An aspartate of the target, paired with an antibody lysine, stood out in a site made largely of hydrophobic side chains on β-strands. The target was RNA polymerase factor sigma-70 from Actinomycetes, possibly a single domain of it, and the binder was an antibody Fv. Every structure and binding effect described here was computed, not measured.

Target sequence: MPIQGGGLRAALASVNRQPAVAFYLWRKPEGAYLPLTIDVLRVKGGAITEIVTFHDDQFPRLGLPERLPADGTE

Starting Fv: VH: DVKLVESGGGLVKLGGSLKLSCAASGFTFSKYFMSWVRQTPEKRLELVATILPIGDITYHPDTMKGRFTISRDNAKNTLYLQMSSLKSEDTALYYCARGSVYLGMDFKYWGQGTTLTVSS VL: DVVMTQTPLSLPVSLGDPASISCRSSQSLLLKYGLNFLHWYLQKPGQSPKLLIYKASDRDSGVPDKFSGSGSGTDFTLKISRVEAEDQGVYFCSQKGQLNITFGGGTKLEIK

Predicted starting complex, target first:
């Protein structure tokens, strides 16, 4: 979860028991990674059949962190 | 010194099958999305497939569904692409690619590619 | 799918002159905070593509500052301030939507 992607951090998550990929952007004024979008994956037989994208304002309802701390690890 | 080396390309008859491999080194392979990207003879670049780090979830663009299967062996640091029912439009140079960060798809690292030629 | 249209397809340039390549997307790539998932690659003759610019304007490590990316939404530009022989090749833009990636058709830059 390093910062070297221009302050972008992507993380695997679970939303309503579905796998998801959440994207956060480093925001210097806030000193944290803040939500951008999350792609919730519908999977059948190991293959993605549909991707539903939610905006940052839906992160609380989806049970996702509204911020991530700074992380200097690779 | 991230290194990606594709192999397994060749000449295949229409309707045939072929499995490509990509040997990865210089990074913790099991933490990254890995992708196959192909370049057609017209030099167009197309995403073929992406696989999530553990290898249990795969993505194929709609145009690639049903004929190609991406897989990985994290113990061997190897990415695979199984291709079947090959068509003439599948003739291309196939690249193994990795993003700049674990789940990135800004393809910073590419192999040299392996060529598939589909003949009638 | 998001269609990426590059212009020009062929760009002959005199040694030392500036160059400008355009990339237009069929849908806005603009996200919150002014972010655009738009990337530029250079493929030199006989080589694999090499990342130049990511997120529209950020240079990859080791890329000279003669390369600059700009634009937002649907219109993006790659500029090269002084073209040298080693800048020849095909330039591609790409976009990331969800998990799909689409590429522009490429711009071949040659010294005339």
């Amino acid at each position: 979860m390093p910062i070297q992607g221009g302050g972008l951090r992507a993380a695997l998550a679970s939303v309503n028991r579905q796998p998801a990929v959440a994207f956060y952007l480093w925001r210097k004024p806030e000193g944290a990674y803040l939500p951008l979008t999350i792609d919730v994956l519908r999977v059948k037989g190991g293959a993605i059949t549909e991707i539903v994208t939610f905006h940052d304002d839906q992160f609380p309802r989806l049970g996702l962190p509204e911020r991530l701390p700074a992380d200097g690890t690779e | 010194d991230v290194k990606l080396v594709e192999s397994g390309g060749g000449l295949v008859k229409l309707g045939g099958s072929l499995k490509l491999s990509c040997a990865a080194s210089g990074f913790t392979f099991s933490k990254y999305f890995m992708s196959w990207v192909r370049q057609t003879p017209e030099k167009r670049l197309e995403l073929v497939a992406t696989i999530l780090p553990i290898g249990d979830i795969t993505y194929h663009p709609d145009t690639m569904k049903g004929r190609f299967t991406i897989s990985r062996d994290n113990a061997k640091n190897t990415l695979y692409l199984q291709m079947s029912s090959l068509k003439s439009e599948d003739t291309a140079l196939y690249y193994c690619a990795r993003g700049s960060v674990y789940l990135g798809m800004d393809f910073k690292y590419w192999g040299q590619g392996t060529t598939l030629t589909v003949s009638s | 799918d998001v269609v990426m249209t590059q212009t020009p397809l062929s760009l002959p340039v005199s040694l030392g002159d500036p160059a400008s390549i355009s990339c237009r997307s069929s849908q806005s790539l603009l996200l919150k905070y002014g972010l655009n998932f738009l990337h530029w690659y250079l493929q030199k003759p006989g080589q694999s593509p090499k990342l130049l610019i990511y997120k529209a304007s950020d240079r990859d490590s080791g890329v000279p500052d003669k390369f600059s990316g700009s634009g937002s939404g649907t219109d993006f530009t790659l500029k090269i301030s002084r073209v040298e022989a080693e800048d020849q090749g095909v330039y591609f833009c790409s976009q990331k939507g969800q998990l799909n990636i689409t590429f522009g058709g490429g711009t071949k830059l040659e010294i005339k």

Numbering runs sequentially along each chain, without an antibody numbering scheme. Residues given without a heavy-chain or light-chain label belong to the target. Each mutant was built on the best design so far, called the reference, and compared with it.

The first substitution was heavy-chain Y102K, at a CDR-H3 tyrosine with no steady target contact. With it in place, the binder was predicted to match the reference, which was retained. The lysine lay against Glu74, but opposite charges near an exposed chain terminus probably gain little over remaining in water.

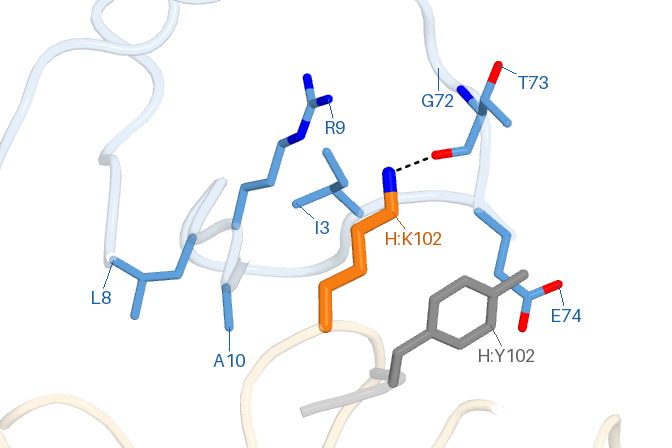
Heavy-chain Y102K near target Leu8, Arg9 and Glu74, with the old side chain gray, the new one orange and target residues blue. In every panel, a dashed line is a polar contact in that particular model; some don't hold up in repeat predictions, and the text doesn't count them.

Heavy-chain Y102T was then paired with light-chain Y33R, which replaced a CDR-L1 tyrosine resting on Leu25, Arg27 and Leu34. This mutant performed worse than the reference in the prediction. The threonine grazed Ala10. The arginine formed a salt bridge with Asp56 and a hydrogen bond to the Pro35 backbone, but left both leucines and sat close to Arg27. Lost packing and charge repulsion may have outweighed the polar gains.

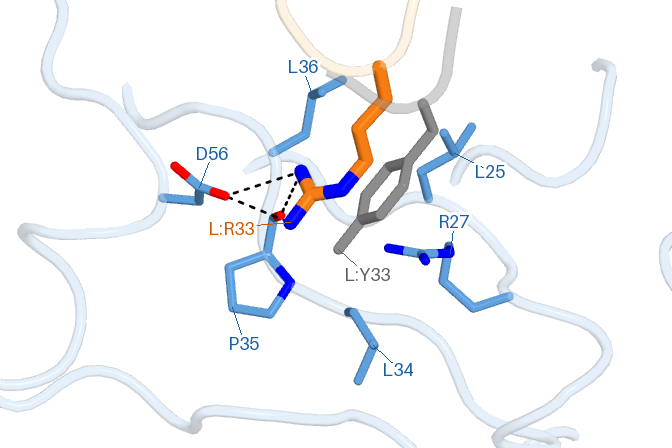
Light-chain Y33R with target Leu25, Arg27, Leu34, Pro35 and Asp56.

Light-chain Y33L altered the same tyrosine on its own. For predicted binding, it was severely detrimental. No reliable pose emerged, so no contacts could be read. Hydrophobicity alone was apparently insufficient here: leucine lacks the reach and flat face with which a ring can cover Leu25, Arg27 and Leu34.

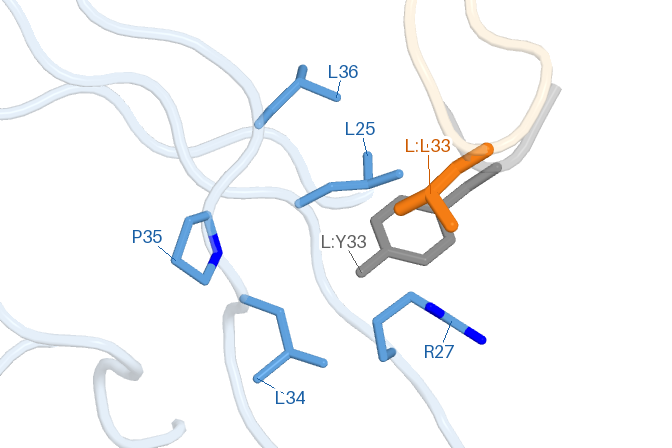
Light-chain Y33L with target Leu25, Arg27 and Leu34.

Heavy-chain G55E and Y102E placed glutamates in CDR-H2 and CDR-H3, where neither old residue had a steady contact. They were predicted to make the Fv a better binder, and this mutant became the reference. Heavy-chain Glu55 stayed clear of the target, and heavy-chain Glu102 only brushed Leu8. Elsewhere in that chain, Leu52 gained packing on Ile48, and Val101 took over Ala10 from Leu103. The loops may have settled differently, but the contacts did not clearly explain the gain.

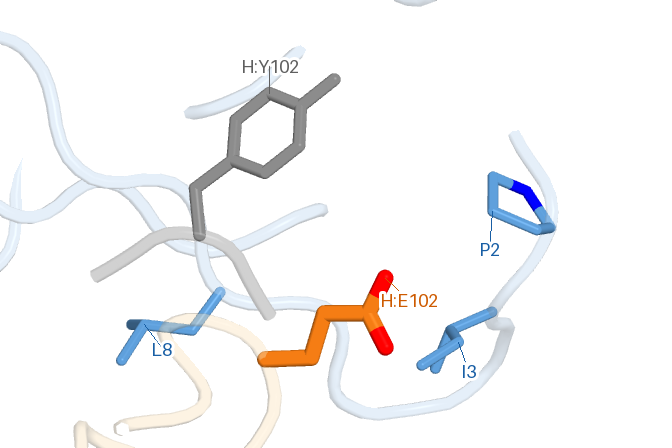
Heavy-chain Y102E near target Pro2, Ile3 and Leu8, with the old binder laid onto the new pose.

Heavy-chain I54H and Y59H changed CDR-H2 residues that packed on Leu12 and on Ile48 and Ile51, respectively. Between mutant and reference, neither was the better predicted binder, so the reference stood. The histidines kept Leu12 and Ile48 but not Ile51. Their rings presumably preserved enough packing despite being more polar.

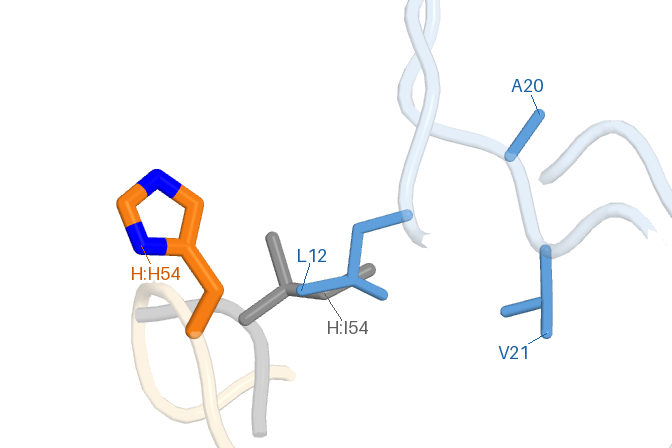
Heavy-chain I54H with target Leu12, Ala20 and Val21.

Heavy-chain P53G removed a proline lying on Leu12, while light-chain L99Y enlarged a CDR-L3 leucine touching Ile51. With both in place, the binder was predicted to underperform the reference. The tyrosine kept Ile51, reached Leu41 and hydrogen-bonded to Asp39, but the glycine made no steady contact, and heavy-chain Phe33 and Leu52 lost their packing. A more flexible CDR-H2 could have masked any benefit from the ring.

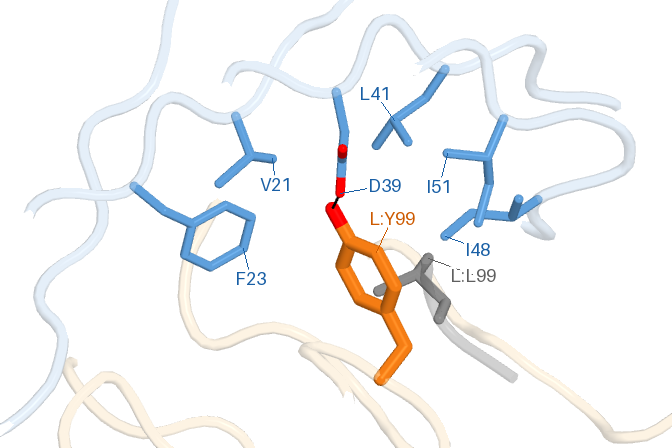
Light-chain L99Y with target Asp39, Leu41 and Ile51.

Heavy-chain E55G restored glycine at a position off the target, and light-chain L31F replaced a CDR-L1 leucine packed on Leu36. In the model, this mutant performed far worse than the reference. The phenylalanine touched Leu36 and Thr37, but light-chain Leu35 lost Leu36, and CDR-H2 lost contacts with Val43 and Ile48. The ring may have crowded its own loop, though losing the glutamate could also have mattered.

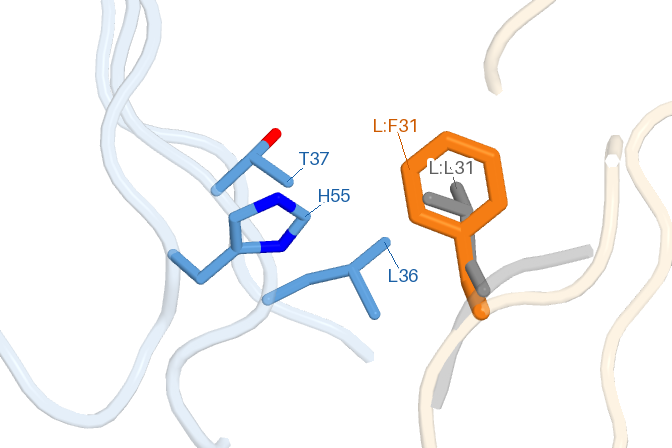
Light-chain L31F with target Leu36, Thr37 and His55.

Light-chain Y33F and F37E came next. In the reference, the tyrosine lay on Leu25 and Arg27, and the phenylalanine on Leu8 and Leu36. For predicted binding, the pair was neutral, and it was not kept. Light-chain Phe33 covered Leu25, Arg27, Leu34 and Leu36, while the glutamate scarcely reached Leu8. Set beside the leucine mutant, this suggested that the ring at light-chain position 33 mattered more than its hydroxyl, although opposing effects of the two substitutions could have cancelled.

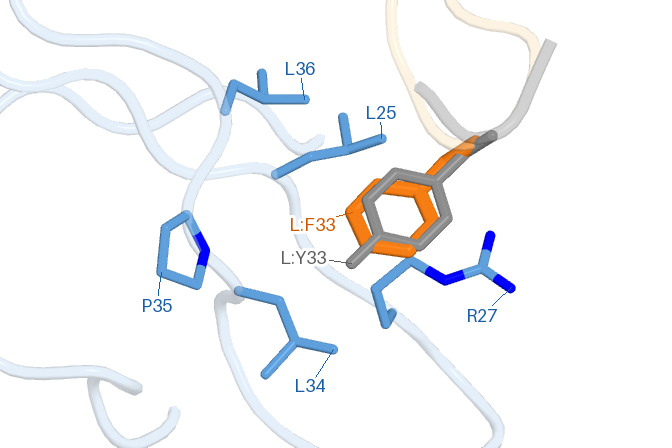
Light-chain Y33F with target Leu25, Arg27, Leu34 and Leu36.

Heavy-chain E102Y reverted the glutamate beside Leu8. It came with light-chain Q98L, at a CDR-L3 glutamine that packed on Asp39 and Ile51 and hydrogen-bonded to Thr53 and the Ile51 backbone. The pair was predicted to leave the Fv a poorer binder. The tyrosine packed on Pro2 and Ala10, and the leucine on Val21, Phe23 and Asp39. Leucine cannot replace an amide's hydrogen bonds, a plausible cost, but the reversion may have shared the blame.

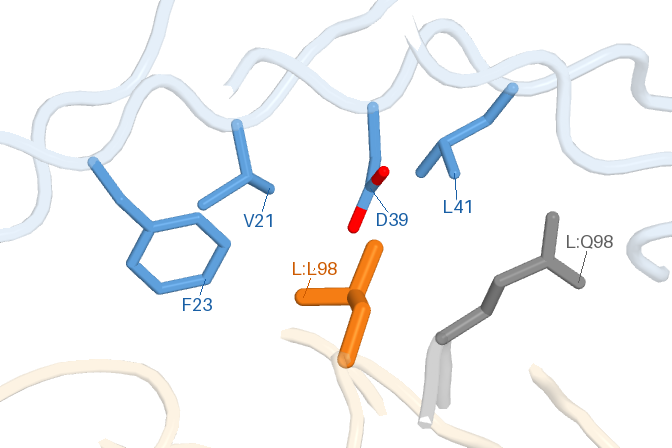
Light-chain Q98L with target Val21, Phe23 and Asp39, with the old binder laid onto the new pose.

Heavy-chain L52Y enlarged a leucine on Ile48, and light-chain K32R exchanged the lysine salt-bridged to Asp56. Of the two designs, the reference was the better predicted binder. The tyrosine still touched Ile48, and the arginine kept the salt bridge and added a hydrogen bond to the Pro35 backbone. However, heavy-chain Phe33 lost Val21 and light-chain Gln98 lost Asp39. The extra bulk may have disturbed the fit, but the contacts offered no clear cause.

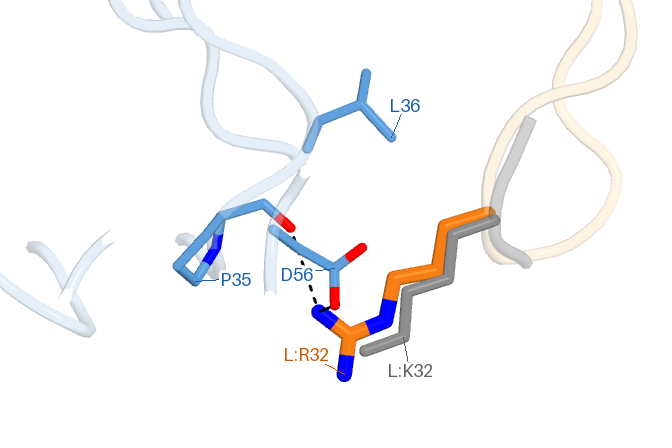
Light-chain K32R with target Pro35, Leu36 and Asp56.

Heavy-chain T58V and Y59V altered neighbors in CDR-H2. The threonine made backbone-to-backbone hydrogen bonds with Gly46 and Ile48, plus a further bond to the Gly46 backbone, and the tyrosine covered Ile48 and Ile51. With both valines, the binder was predicted to underperform the reference. The pose shifted: heavy-chain Val58 had no steady contact, heavy-chain Val59 lay on Leu41 and Ile48, and heavy-chain Ile57 left Val43 and Ile48. Valine has threonine's shape without its hydroxyl, which may have helped hold the backbones together.

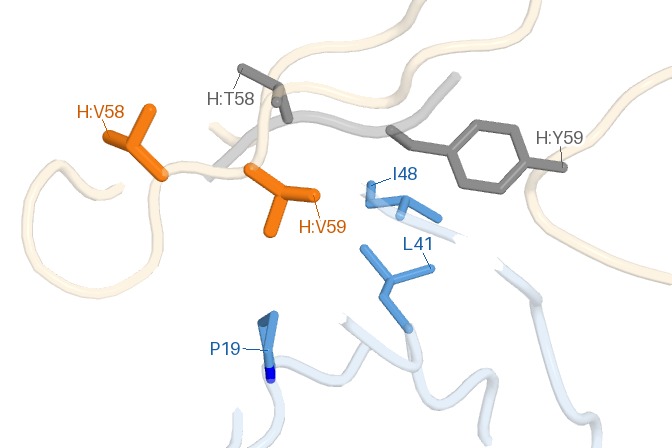
Heavy-chain T58V and Y59V with target Pro19, Leu41 and Ile48, with the old binder laid onto the new pose.

Light-chain K96F and L99F changed CDR-L3 residues that touched Phe23 and Ile51, respectively. This mutant performed better than the reference in the prediction and replaced it. Light-chain Phe96 had no steady contact, but light-chain Phe99 spread across Val21, Phe23, Asp39, Leu41 and Ile51. Heavy-chain Val101 also gained Leu8, Arg9 and Phe23. A broad ring on this mostly nonpolar surface was a likely contributor, though neither substitution was tested alone.

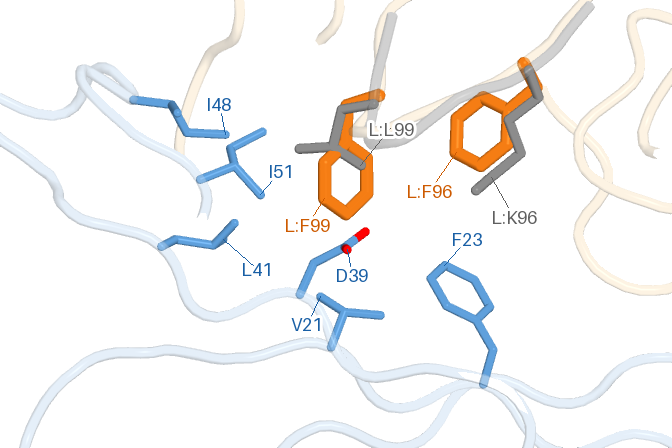
Light-chain K96F and L99F with target Val21, Phe23, Asp39, Leu41 and Ile51.

Light-chain K55A removed a CDR-L2 lysine hydrogen-bonded to the Gly6 backbone, while light-chain F99L reverted that broadly packed phenylalanine. For predicted binding, the combination was strongly detrimental. The alanine had no steady contact, the leucine kept only Ile51, and the pose shifted, taking heavy-chain Val101 off Leu8, Arg9 and Ala10. Either the lost hydrogen bond or the reduced packing could have unseated the binder.

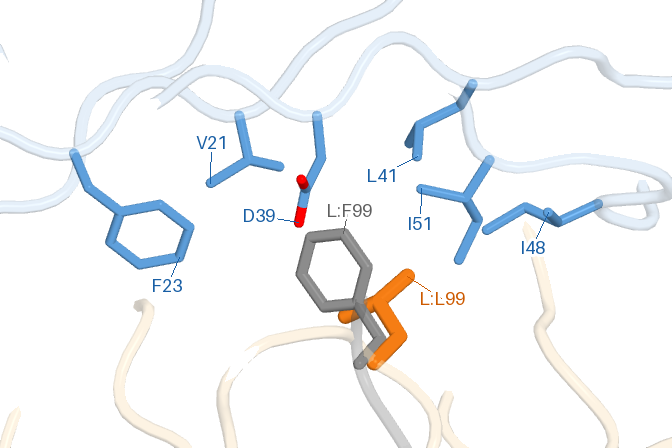
Light-chain F99L with target Val21, Phe23, Leu41 and Ile51.

Light-chain Y54L replaced a framework tyrosine with no steady contact in the reference, and light-chain D58L a CDR-L2 aspartate that skimmed Gly5. They were predicted to leave binding about unchanged, and the reference stayed. Light-chain Leu54 grazed Gly5 and Gly6, light-chain Leu58 packed on Gly6, and CDR-H3 traded some contacts for others. Glycines probably offered the leucines too little surface to bury.

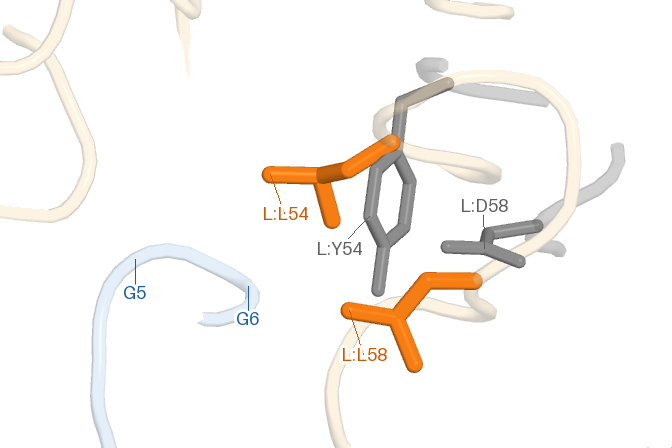
Light-chain Y54L and D58L with target Gly5 and Gly6.

Heavy-chain I57P replaced an isoleucine packed against Pro19, Val43 and Ile48, and light-chain L31F again changed the leucine on Leu36. Of the two designs, the reference was by far the better predicted binder. The proline lost Pro19, the phenylalanine again touched Leu36 and Thr37, and the pose shifted. Proline may have strained the backbone beside heavy-chain Thr58. Light-chain L31F had now appeared in two large predicted losses, which made it suspect without isolating it.

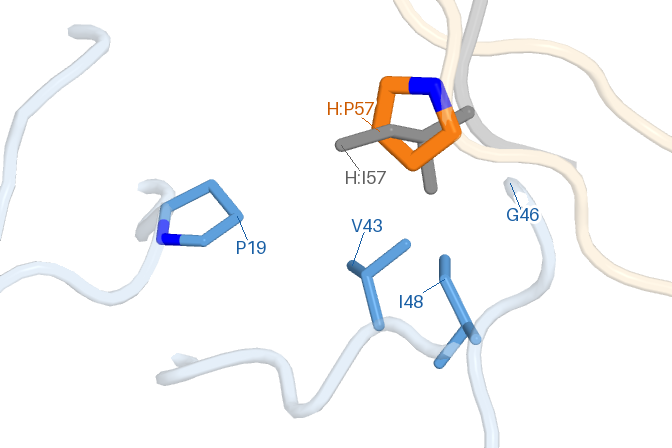
Heavy-chain I57P with target Pro19, Val43, Gly46 and Ile48.

Heavy-chain G99L added a side chain at a CDR-H3 glycine with no steady target contact. With it in place, the binder was predicted to outperform the reference, and the substitution was kept. The leucine made no steady contact either, and heavy-chain Val101 lost Phe23, so the contacts did not explain the gain. The leucine may have stiffened or supported the loop from within.

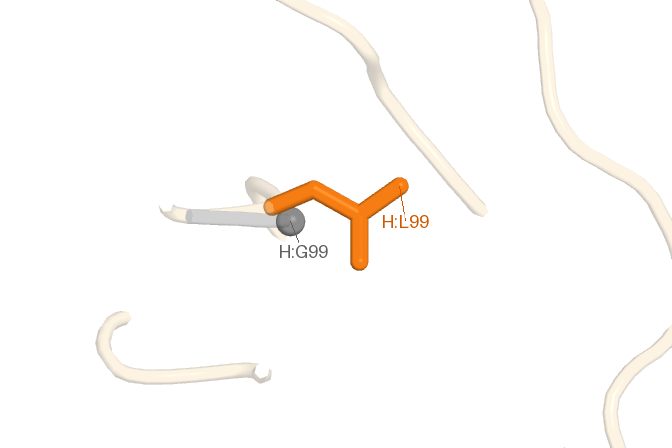
Heavy-chain G99L, with no target residue close enough to be drawn.

This mutant was the best design overall, predicted to bind far better than the starting Fv, with a confidently modelled interface. It carried heavy-chain G55E, G99L and Y102E and light-chain K96F and L99F. In its model, heavy-chain Glu102 made a backbone-to-backbone hydrogen bond with Leu8, heavy-chain Met105 and light-chain Phe96 both packed on Phe23, and light-chain Phe99 lay on Val21, Asp39 and Leu41.

Final Fv: VH: DVKLVESGGGLVKLGGSLKLSCAASGFTFSKYFMSWVRQTPEKRLELVATILPIEDITYHPDTMKGRFTISRDNAKNTLYLQMSSLKSEDTALYYCARLSVELGMDFKYWGQGTTLTVSS VL: DVVMTQTPLSLPVSLGDPASISCRSSQSLLLKYGLNFLHWYLQKPGQSPKLLIYKASDRDSGVPDKFSGSGSGTDFTLKISRVEAEDQGVYFCSQFGQFNITFGGGTKLEIK

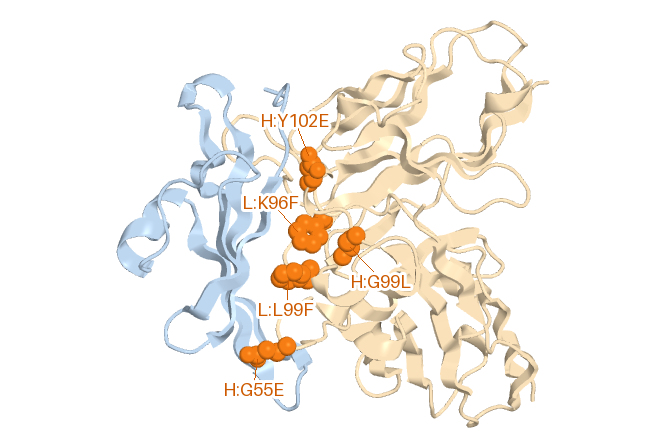
The final complex, with the target pale blue, the binder pale orange and side chains that differ from the start shown as orange spheres.

For this target, the predictions favored aromatic packing on the hydrophobic strands, flanked by polar anchors. In the light chain, that meant tyrosine or phenylalanine at 33 over Leu25, Arg27 and Leu34, and the phenylalanine pair at 96 and 99 around Val21, Phe23 and Leu41. The best design also kept light-chain Leu31 on Leu36, with light-chain Lys32, Lys55 and Gln98 bonding to Asp56, the Gly6 backbone and Thr53.

In the heavy chain, the predictions favored Ile57 against Pro19, Val43 and Ile48, Thr58 bonded to the target backbone, and a ring at 59 over Ile48. They also favored the glutamate pair at 55 and 102, and leucine at 99, whose benefit appeared to be indirect.

The clearest thing to avoid was leucine at light-chain position 33. On the weaker evidence of paired substitutions, the predictions also disfavored arginine there, phenylalanine at light-chain 31, removal of the polar anchors, and adding or removing proline in CDR-H2. New contacts alone were a poor guide, since several mutants gained them and were still predicted to bind worse.